User: An arginine in a loop of a bacterial helicase lies where several parts of a 67-residue minibinder meet the surface. How is the interface arranged around it?

The helicase target, possibly a single domain: MGNNEVYLDLETQDIIGEKELRISVACIFKNGYKVFMENEIESLLDELFSSSLVIGFNLFDFDYKVLGAYTEKDLYKFPTIDMLREIKKVLGFRISLNNLAKANLDKQKLGSGLDAVRFWKEGNIEKLIEYCIRDVEVTKDIYQLGKKQGFLYYIERGSNGEKKKVSVKW

The starting binder: MTLEEILRKIWDPNNPEPEAIAKRYLKVVGADSEEARKAAKELKELLIKNPPDDFEEFLRQVREAMQ

Predicted structure:
């Protein structure tokens, strides 16, 4: 079996709510970038379940929870690397994808899920897609770097930008 | 007490997890009203997706969510 892993990120129409959050856009990298709107989530799920491994950031606590409203299949049983979950196991706390991007990739600050909600509310679908693809790109680059070198840098909270290492095994 | 003053009291860079922040919120504002419990839940939901890296980002996320 060849390398058939997929990198995933979801954005939602809102971040807070009493009901299930609805997807605005989902993006993957699987031999190229693909974008799925809410009405295309069945196709997204086909791509995930035909892959060998789903890779992402905060998948178990966010993306899979959101996707649970769109499928009866148990995503939690599918081969998965949730980088945030793995980092938390080592550090005892969570750090942002923006922190990792800054510490390892010399990249500009990414937006937040609130920026994606704003783009959705404004009908700015082009910006929303750009944001989601950017997050998938960063996710992929961070994963590949950690796999290559066995650790990642992160910026310690309260430290005036001091970088520390976290061991990663994926 | 202002929002910013509440947020400064509940922010802890050594324990910035959503559940811990929500618990400290309830301690600061008083745990036993429906309004306080709803606010704590919403605060936790807000922070689940994007862990804030510092107080400035924490304050920004909360302020933007309240718009």
């Amino acid at each position: 079996m060849g390398n058939n892993e997929v990198y995933l990120d979801l954005e939602t129409q809102d971040i807070i709510g009493e009901k299930e959050l609805r997807i605005s856009v989902a993006c993957i990298f699987k031999n190229g970038y693909k974008v799925f709107m809410e009405n295309e989530i069945e196709s997204l799920l086909d791509e995930l379940f035909s892959s060998s491994l789903v890779i992402g950031f905060n998948l178990f606590d966010f993306d899979y929870k959101v996707l649970g409203a769109y499928t009866e299949k148990d995503l939690y049983k599918f081969p998965t690397i949730d980088m945030l979950r793995e980092i938390k196991k080592v550090l005892g706390f969570r750090i942002s994808l923006n922190n990792l991007a800054k510490a390892n990739l010399d990249k500009q600050k990414l937006g937040s899920g609130l920026d994606a909600v704003r783009f959705w509310k404004e009908g700015n679908i082009e910006k929303l897609i750009e944001y989601c693809i950017r997050d998938v790109e960063v996710t992929k680059d961070i994963y590949q770097l950690g796999k290559k070198q066995g650790f990642l840098y992160y910026i310690e909270r309260g430290s005036n930008g001091e970088k520390k290492k976290v061991s990663v095994k994926w | 007490m202002t929002l910013e003053e509440i947020l400064r009291k509940i922010w802890d860079p050594n324990n910035p997890e959503p559940e811990a922040i929500a618990k400290r919120y309830l301690k600061v504002v008083g745990a036993d009203s429906e309004e306080a419990r709803k606010a704590a839940k919403e605060l936790k939901e807000l922070l689940i997706k994007n862990p804030p890296d510092d107080f400035e980002e924490f304050l920004r996320q909360v302020r933007e969510a309240m718009q």

Expert: All structures and binding outcomes here are computed predictions, and none has been measured. That arginine, the target's Arg94, hydrogen-bonds to the backbone of binder Leu47 and Ile48, near the end of helix 3. The same helix reaches target Ile16, helix 4 meets target Leu114, and binder loops touch target Arg157.

User: The first mutant of the binder combines Glu17→Lys, Glu45→Met and Asp53→Glu. What happens?

Expert: Glu17 lies against target Phe93 and Arg94, bonding to the latter's backbone. Glu45 grazes the target's Ile15 to Gly17, and Asp53 hydrogen-bonds to target Ser96 and touches Asn99. Predicted binding is far weaker. No reliable bound arrangement emerges, and no single substitution can be blamed.

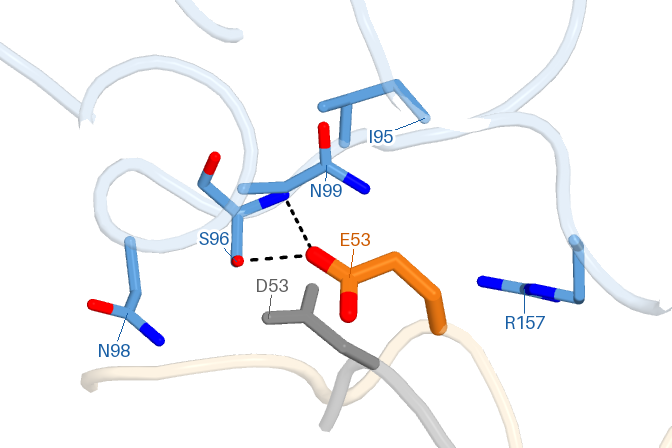
Asp53→Glu, with the old side chain gray, the new one orange, and target residues including Ser96 and Asn99 blue. Dashes in these pictures mark polar contacts in a single prediction; the text counts only contacts that most of the models share.

User: What about Asp53→Glu alone, changing that partner of target Ser96?

Expert: Predicted affinity is again much lower, with no trustworthy placement of the binder. The charge is the same, so the extra methylene probably puts the carboxylate where it fits poorly.

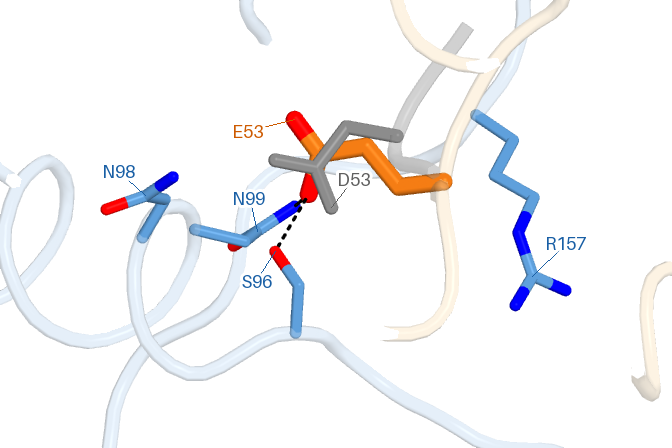
Asp53→Glu beside target Ser96, Asn98, Asn99 and Arg157.

User: And Pro13→Glu?

Expert: This loop proline only brushes target Arg157. Predicted binding is essentially unchanged, and glutamate stays just as peripheral. Binder Glu17 gains a salt bridge to target Lys88, while binder Trp11 and Pro52 lose contacts with Arg157. The starting design remains the current lead.

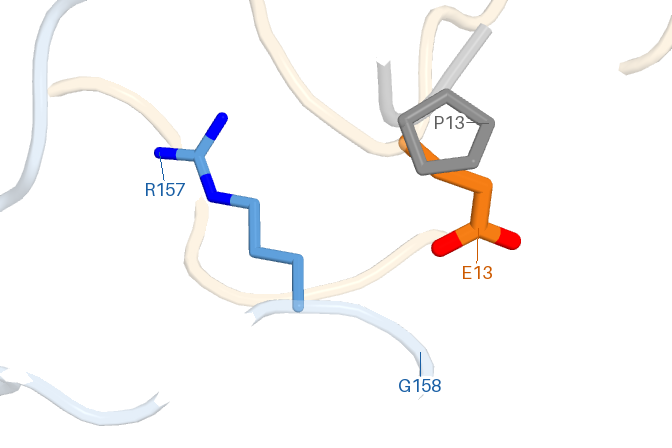
Pro13→Glu near target Arg157 and Gly158.

User: What does Glu45→Gln do in helix 3?

Expert: Glu45 skims target Ile15, Ile16 and Gly17. Predicted binding is improved, making this the current lead. Glutamine rests against Ile16 and hydrogen-bonds to the Gly17 backbone, plausibly because its neutral amide can donate a bond that a carboxylate cannot. Binder Ala65 also reaches target Leu114, although binder Glu17 and Leu46 slip off target Phe93 and Ile16, respectively.

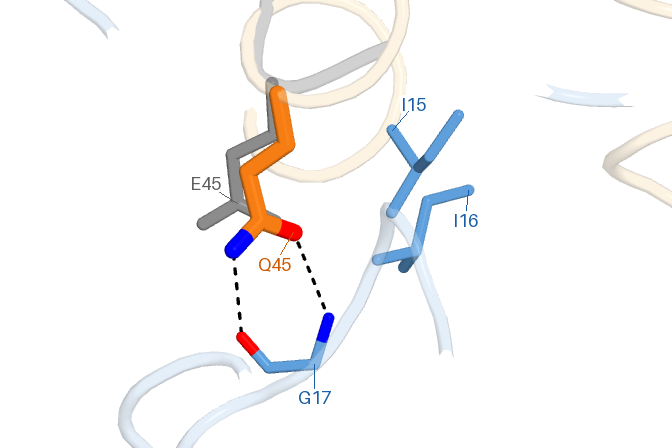
Glu45→Gln with target Ile15, Ile16 and Gly17.

User: Suppose we add Asn50→Val, Pro51→Leu and Gln61→Phe.

Expert: In the loop after helix 3, Asn50 grazes target Ser112 and Gly113, and Pro51 meets target Arg94 and Ile95. Gln61, in helix 4, touches target Leu114. The mutant comes out ahead in the prediction and becomes the current lead. Val50 settles against Gly113, Leu51 adds target Ser96, and Phe61 spans Ser112 and Leu114. Greater burial of nonpolar surface may explain the gain, but the credit belongs to the group.

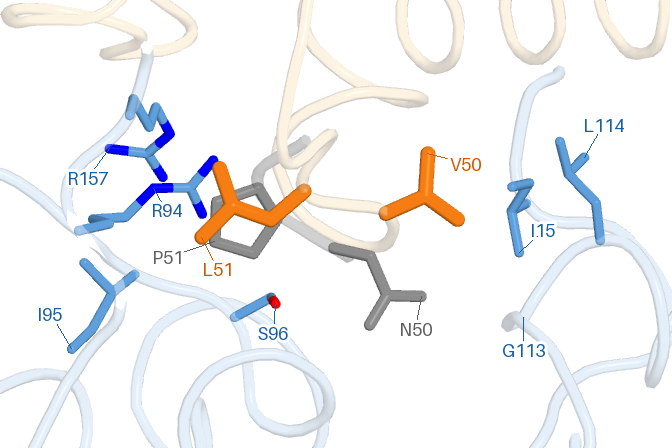
Pro51→Leu and Asn50→Val amid target Arg94, Ile95, Ser96 and Gly113.

User: How do Lys38→Arg, Val50→Phe and Pro52→Ser fare?

Expert: Lys38 and Pro52 lightly touch target Glu18 and Arg157, respectively, and Val50 sits against target Gly113. Predicted binding is reduced. Arg38 finds no lasting partner, Ser52 bonds to Arg157 through its backbone, and Phe50 adds target Ile15 and Leu114. However, binder Leu46 loses Leu114, and binder Lys49 loses its bonds to target Leu10 and Glu11. The ring may crowd its neighbours, though its effect is not isolated.

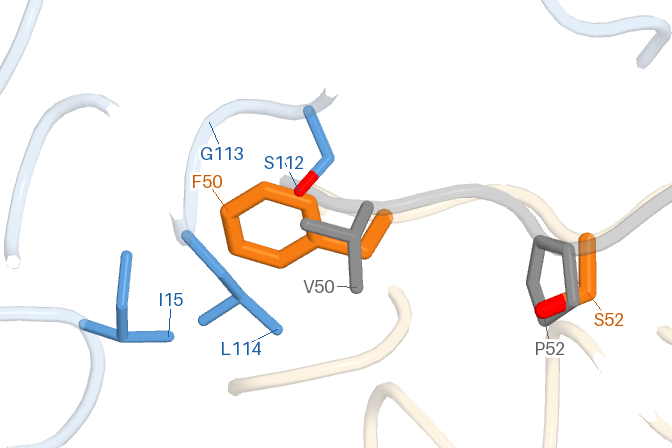
Val50→Phe and Pro52→Ser with target Ile15, Gly113 and Leu114.

User: What about Trp11→Phe?

Expert: In the current lead, this loop tryptophan has no consistent target contact. Predicted affinity stays about level. Phenylalanine makes none either, which probably explains the indifference, and Trp11 stays.

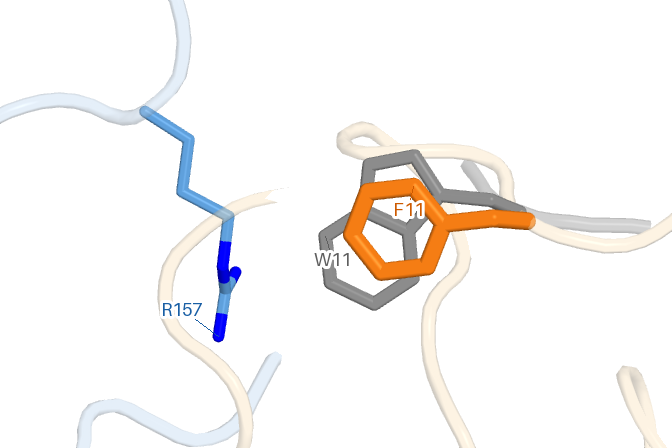
Trp11→Phe near target Arg157.

User: And Lys49→Arg, at the end of helix 3?

Expert: Lys49 forms a salt bridge with target Glu11, bonds to the target's Leu10 backbone, and lies along its Ile15 and Phe62. The predicted effect is neutral, so lysine stays. Arginine keeps all of these but the Leu10 bond, suggesting that either long, positive side chain fits.

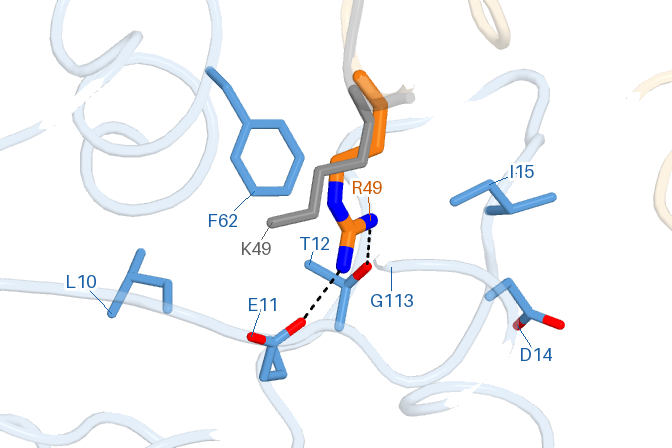
Lys49→Arg among target Leu10, Glu11, Ile15 and Phe62.

User: Earlier in that helix, what does Lys38→Asn do?

Expert: Lys38 only just reaches target Glu18. Predicted binding is about the same, and the substitution is not kept. Asparagine has no stable partner, so this position seems marginal to the interface.

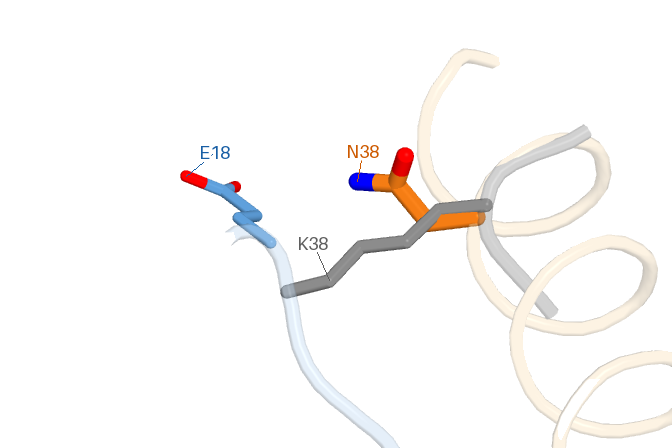
Lys38→Asn near target Glu18.

User: Next, consider Pro13→Tyr, Leu46→Tyr and Asp53→Tyr.

Expert: Here Pro13 bonds through its backbone to target Arg157, Leu46 nestles among target Ile15, Ile16 and Leu114, and Asp53 bonds to target Ser96. The predicted effect is strongly negative. Tyr13 and Tyr53 both lean on Arg157, the Ser96 bond disappears, and Tyr46 loses Ile15. Binder Ile48 also loses its backbone bond to target Arg94. Given the Asp53→Glu result, position 53 is a likely contributor.

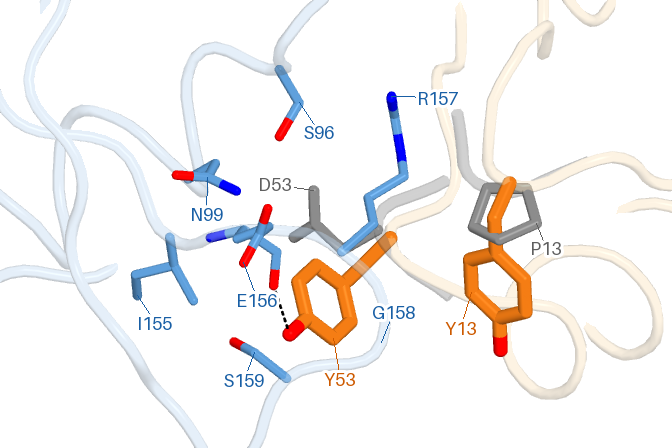
Asp53→Tyr and Pro13→Tyr with target Ser96, Asn99 and Arg157.

User: What follows from Glu42→Asp, Leu46→Lys and Ala65→Asp?

Expert: Glu42 touches target Ile16, Leu46 occupies that same nonpolar patch, and Ala65 meets target Leu114. Predicted binding is greatly reduced. Asp42 and Lys46 still reach Ile16, but positions 46 and 65 both let go of Leu114. Placing charges against a hydrophobic surface is probably costly, because they must shed water with little in return.

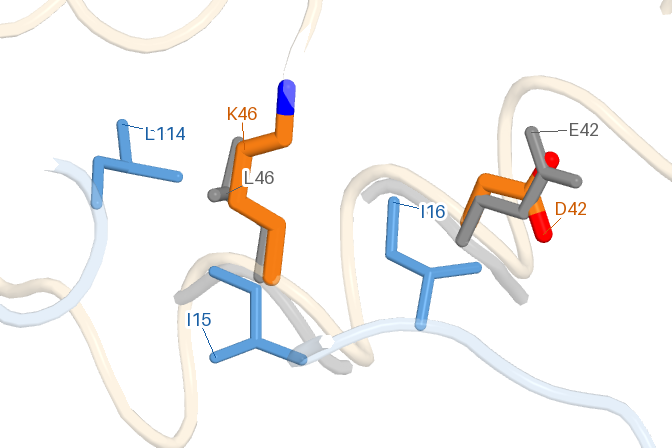
Leu46→Lys and Glu42→Asp beside target Ile15, Ile16 and Leu114.

User: How about Leu51→Ile?

Expert: Leu51 lies against target Arg94, Ile95 and Ser96. Predicted affinity is higher, and this mutant becomes the current lead. Isoleucine keeps those contacts and adds target Leu84, so branching closer to the backbone seems to suit this spot. Binder Trp11 and Pro52 regain contacts with target Arg157, while binder Lys49 loses its bond to target Leu10.

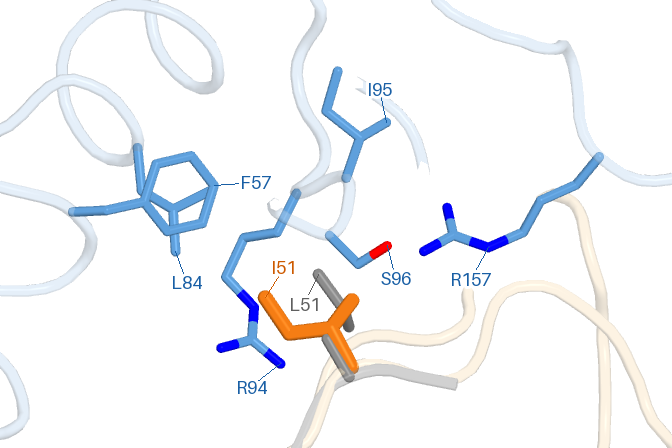
Leu51→Ile among target Leu84, Arg94, Ile95 and Ser96.

User: From there, what about Pro13→Glu, Glu42→Arg and Val50→Leu?

Expert: Pro13 brushes target Arg157, Glu42 rests on target Ile16, and Val50 now has only glancing contacts around target Gly113. This mutant comes out behind in the prediction. Glu13 and Arg42 keep the same partners, and Leu50 presses against target Ile15, Gly113 and Leu114. Farther away, binder Glu17 loses target Phe93 and its bond to the Arg94 backbone. That may matter, but the responsible substitution is unclear.

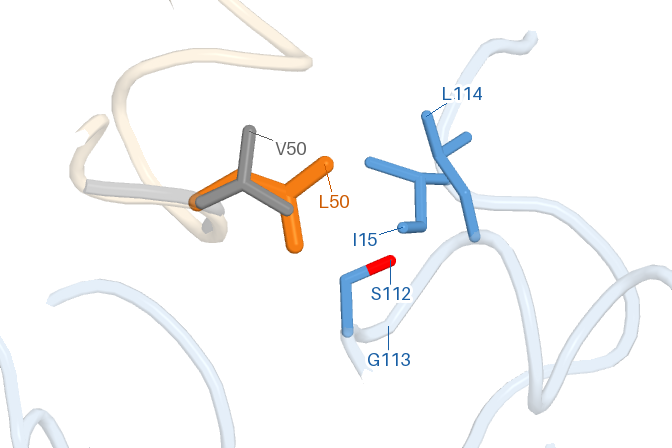
Val50→Leu with target Ile15, Ser112, Gly113 and Leu114.

User: And Pro18→Glu, Ile51→Leu and Asp53→Tyr together?

Expert: Pro18, in helix 2, sits against target Arg94. Ile51 contacts the target's Leu84 and Arg94 to Ser96, and Asp53 bonds to that serine. Predicted binding is much weaker, leaving no dependable complex to inspect. The mutant reverses a predicted gain at position 51 and alters the sensitive Asp53, but the contributions cannot be separated.

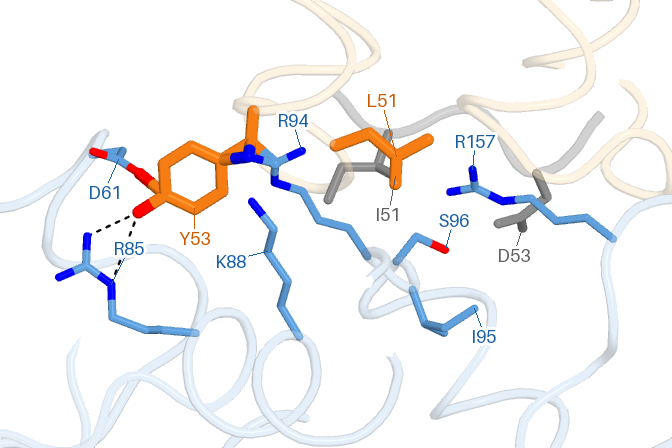
Ile51→Leu and Asp53→Tyr near target Arg94, Ile95, Ser96 and Arg157.

User: What does Pro18→Met do alone?

Expert: Replacing the ring that rests on target Arg94 lowers predicted affinity sharply. Methionine hardly reaches Arg94, binder Glu17 no longer lies against target Phe93 and Arg94, and binder Pro16 loses target Arg157. Proline's rigidity probably holds this whole stretch in position.

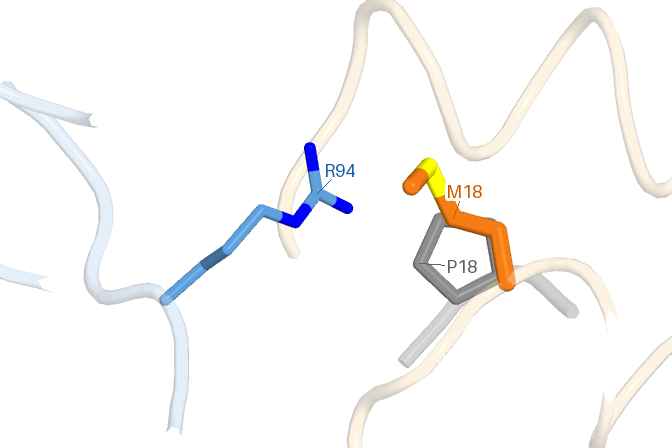
Pro18→Met beside target Arg94.

User: What about Asp53→Pro?

Expert: Asp53 supplies the hydrogen bond to target Ser96. Predicted binding is reduced, though less severely than in the other mutants at this position. Proline loses the bond and merely grazes target Arg157, from which binder Trp11 and Pro16 withdraw. The site appears to prefer a side chain that is both short and able to accept a hydrogen bond.

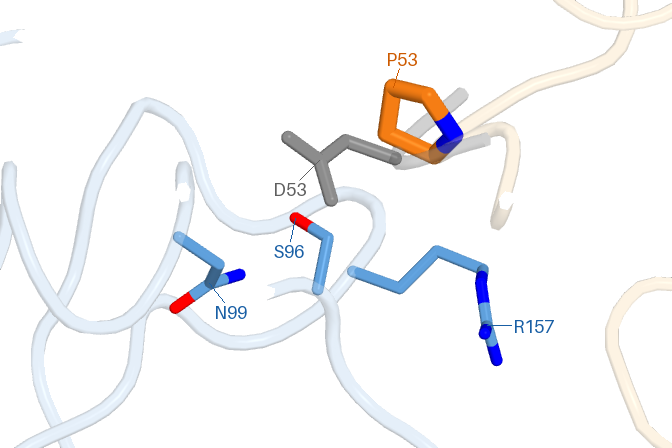
Asp53→Pro with target Ser96, Asn99 and Arg157.

User: And Val50→Leu by itself?

Expert: Val50 loosely borders target Ile15, Arg94 and Ser112 to Leu114. Predicted binding is effectively unchanged, so valine stays. Leucine engages Ile15 and Leu114, but binder Leu46 loses Leu114 and binder Lys49 loses its salt bridge to target Glu11, perhaps an even trade. With Pro13→Glu also neutral in the starting design, suspicion in their triple mutant falls on Glu42→Arg or on the combination.

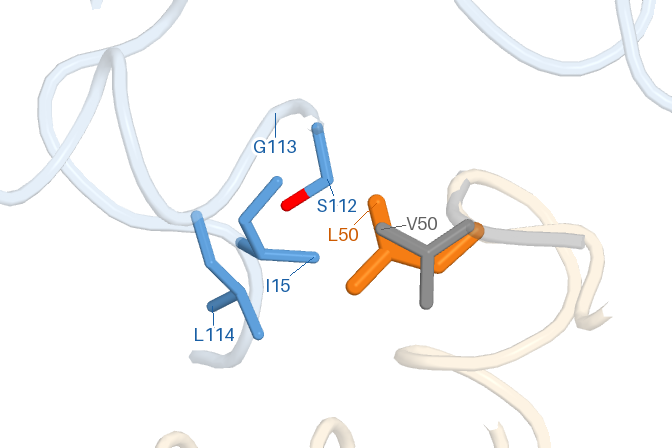
Val50→Leu beside target Ile15, Gly113 and Leu114.

User: What happens with Glu17→Leu?

Expert: In the current lead, this loop glutamate forms salt bridges with target Lys88 and Arg94, bonds to the Arg94 backbone, and touches target Phe93. The predicted effect is negative. Leucine only skims Lys88 and Arg94, and binder Trp11 loses target Arg157. A nonpolar side chain presumably cannot replace a carboxylate at this positive patch.

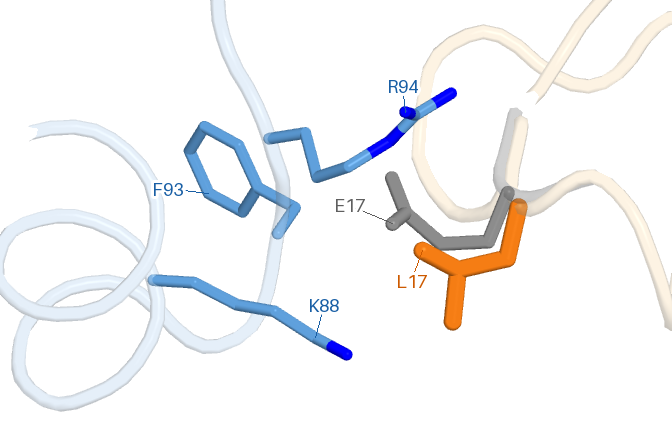
Glu17→Leu near target Lys88, Phe93 and Arg94.

User: Which design is best overall?

Expert: It carries Glu45→Gln, Asn50→Val, Pro51→Ile and Gln61→Phe. Its predicted binding is far stronger than the starting design's, and its interface is modelled with confidence.

Its sequence: MTLEEILRKIWDPNNPEPEAIAKRYLKVVGADSEEARKAAKELKQLLIKVIPDDFEEFLRFVREAMQ

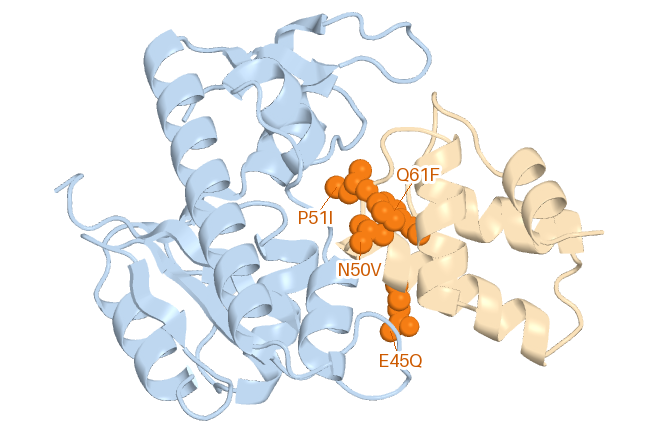
The whole final complex, with the target pale blue, the binder pale orange, and side chains that differ from the start as orange spheres.

User: So what does this target want from a binder?

Expert: Around target Arg94, the predictions favor an acidic binder Glu17, a rigid Pro18, and backbone hydrogen bonds from Leu47 and Ile48. They prefer isoleucine at binder position 51, reaching target Leu84, and a short aspartate at 53 for target Ser96.

Across the target's Ile15, Ile16 and Leu114, they favor a neutral amide at binder position 45 and nonpolar Leu46, Phe61 and Ala65, although the evidence for those three comes from combined substitutions. Binder position 49 accepts lysine or arginine opposite target Glu11, and 50 accepts valine or leucine. Single substitutions at binder positions 11, 13 and 38 make little predicted difference.

The predictions argue against lengthening Asp53, replacing Pro18 with a flexible residue, or removing the charge of Glu17. More tentatively, they disfavor an aromatic ring at binder position 50 and new charges facing target Leu114.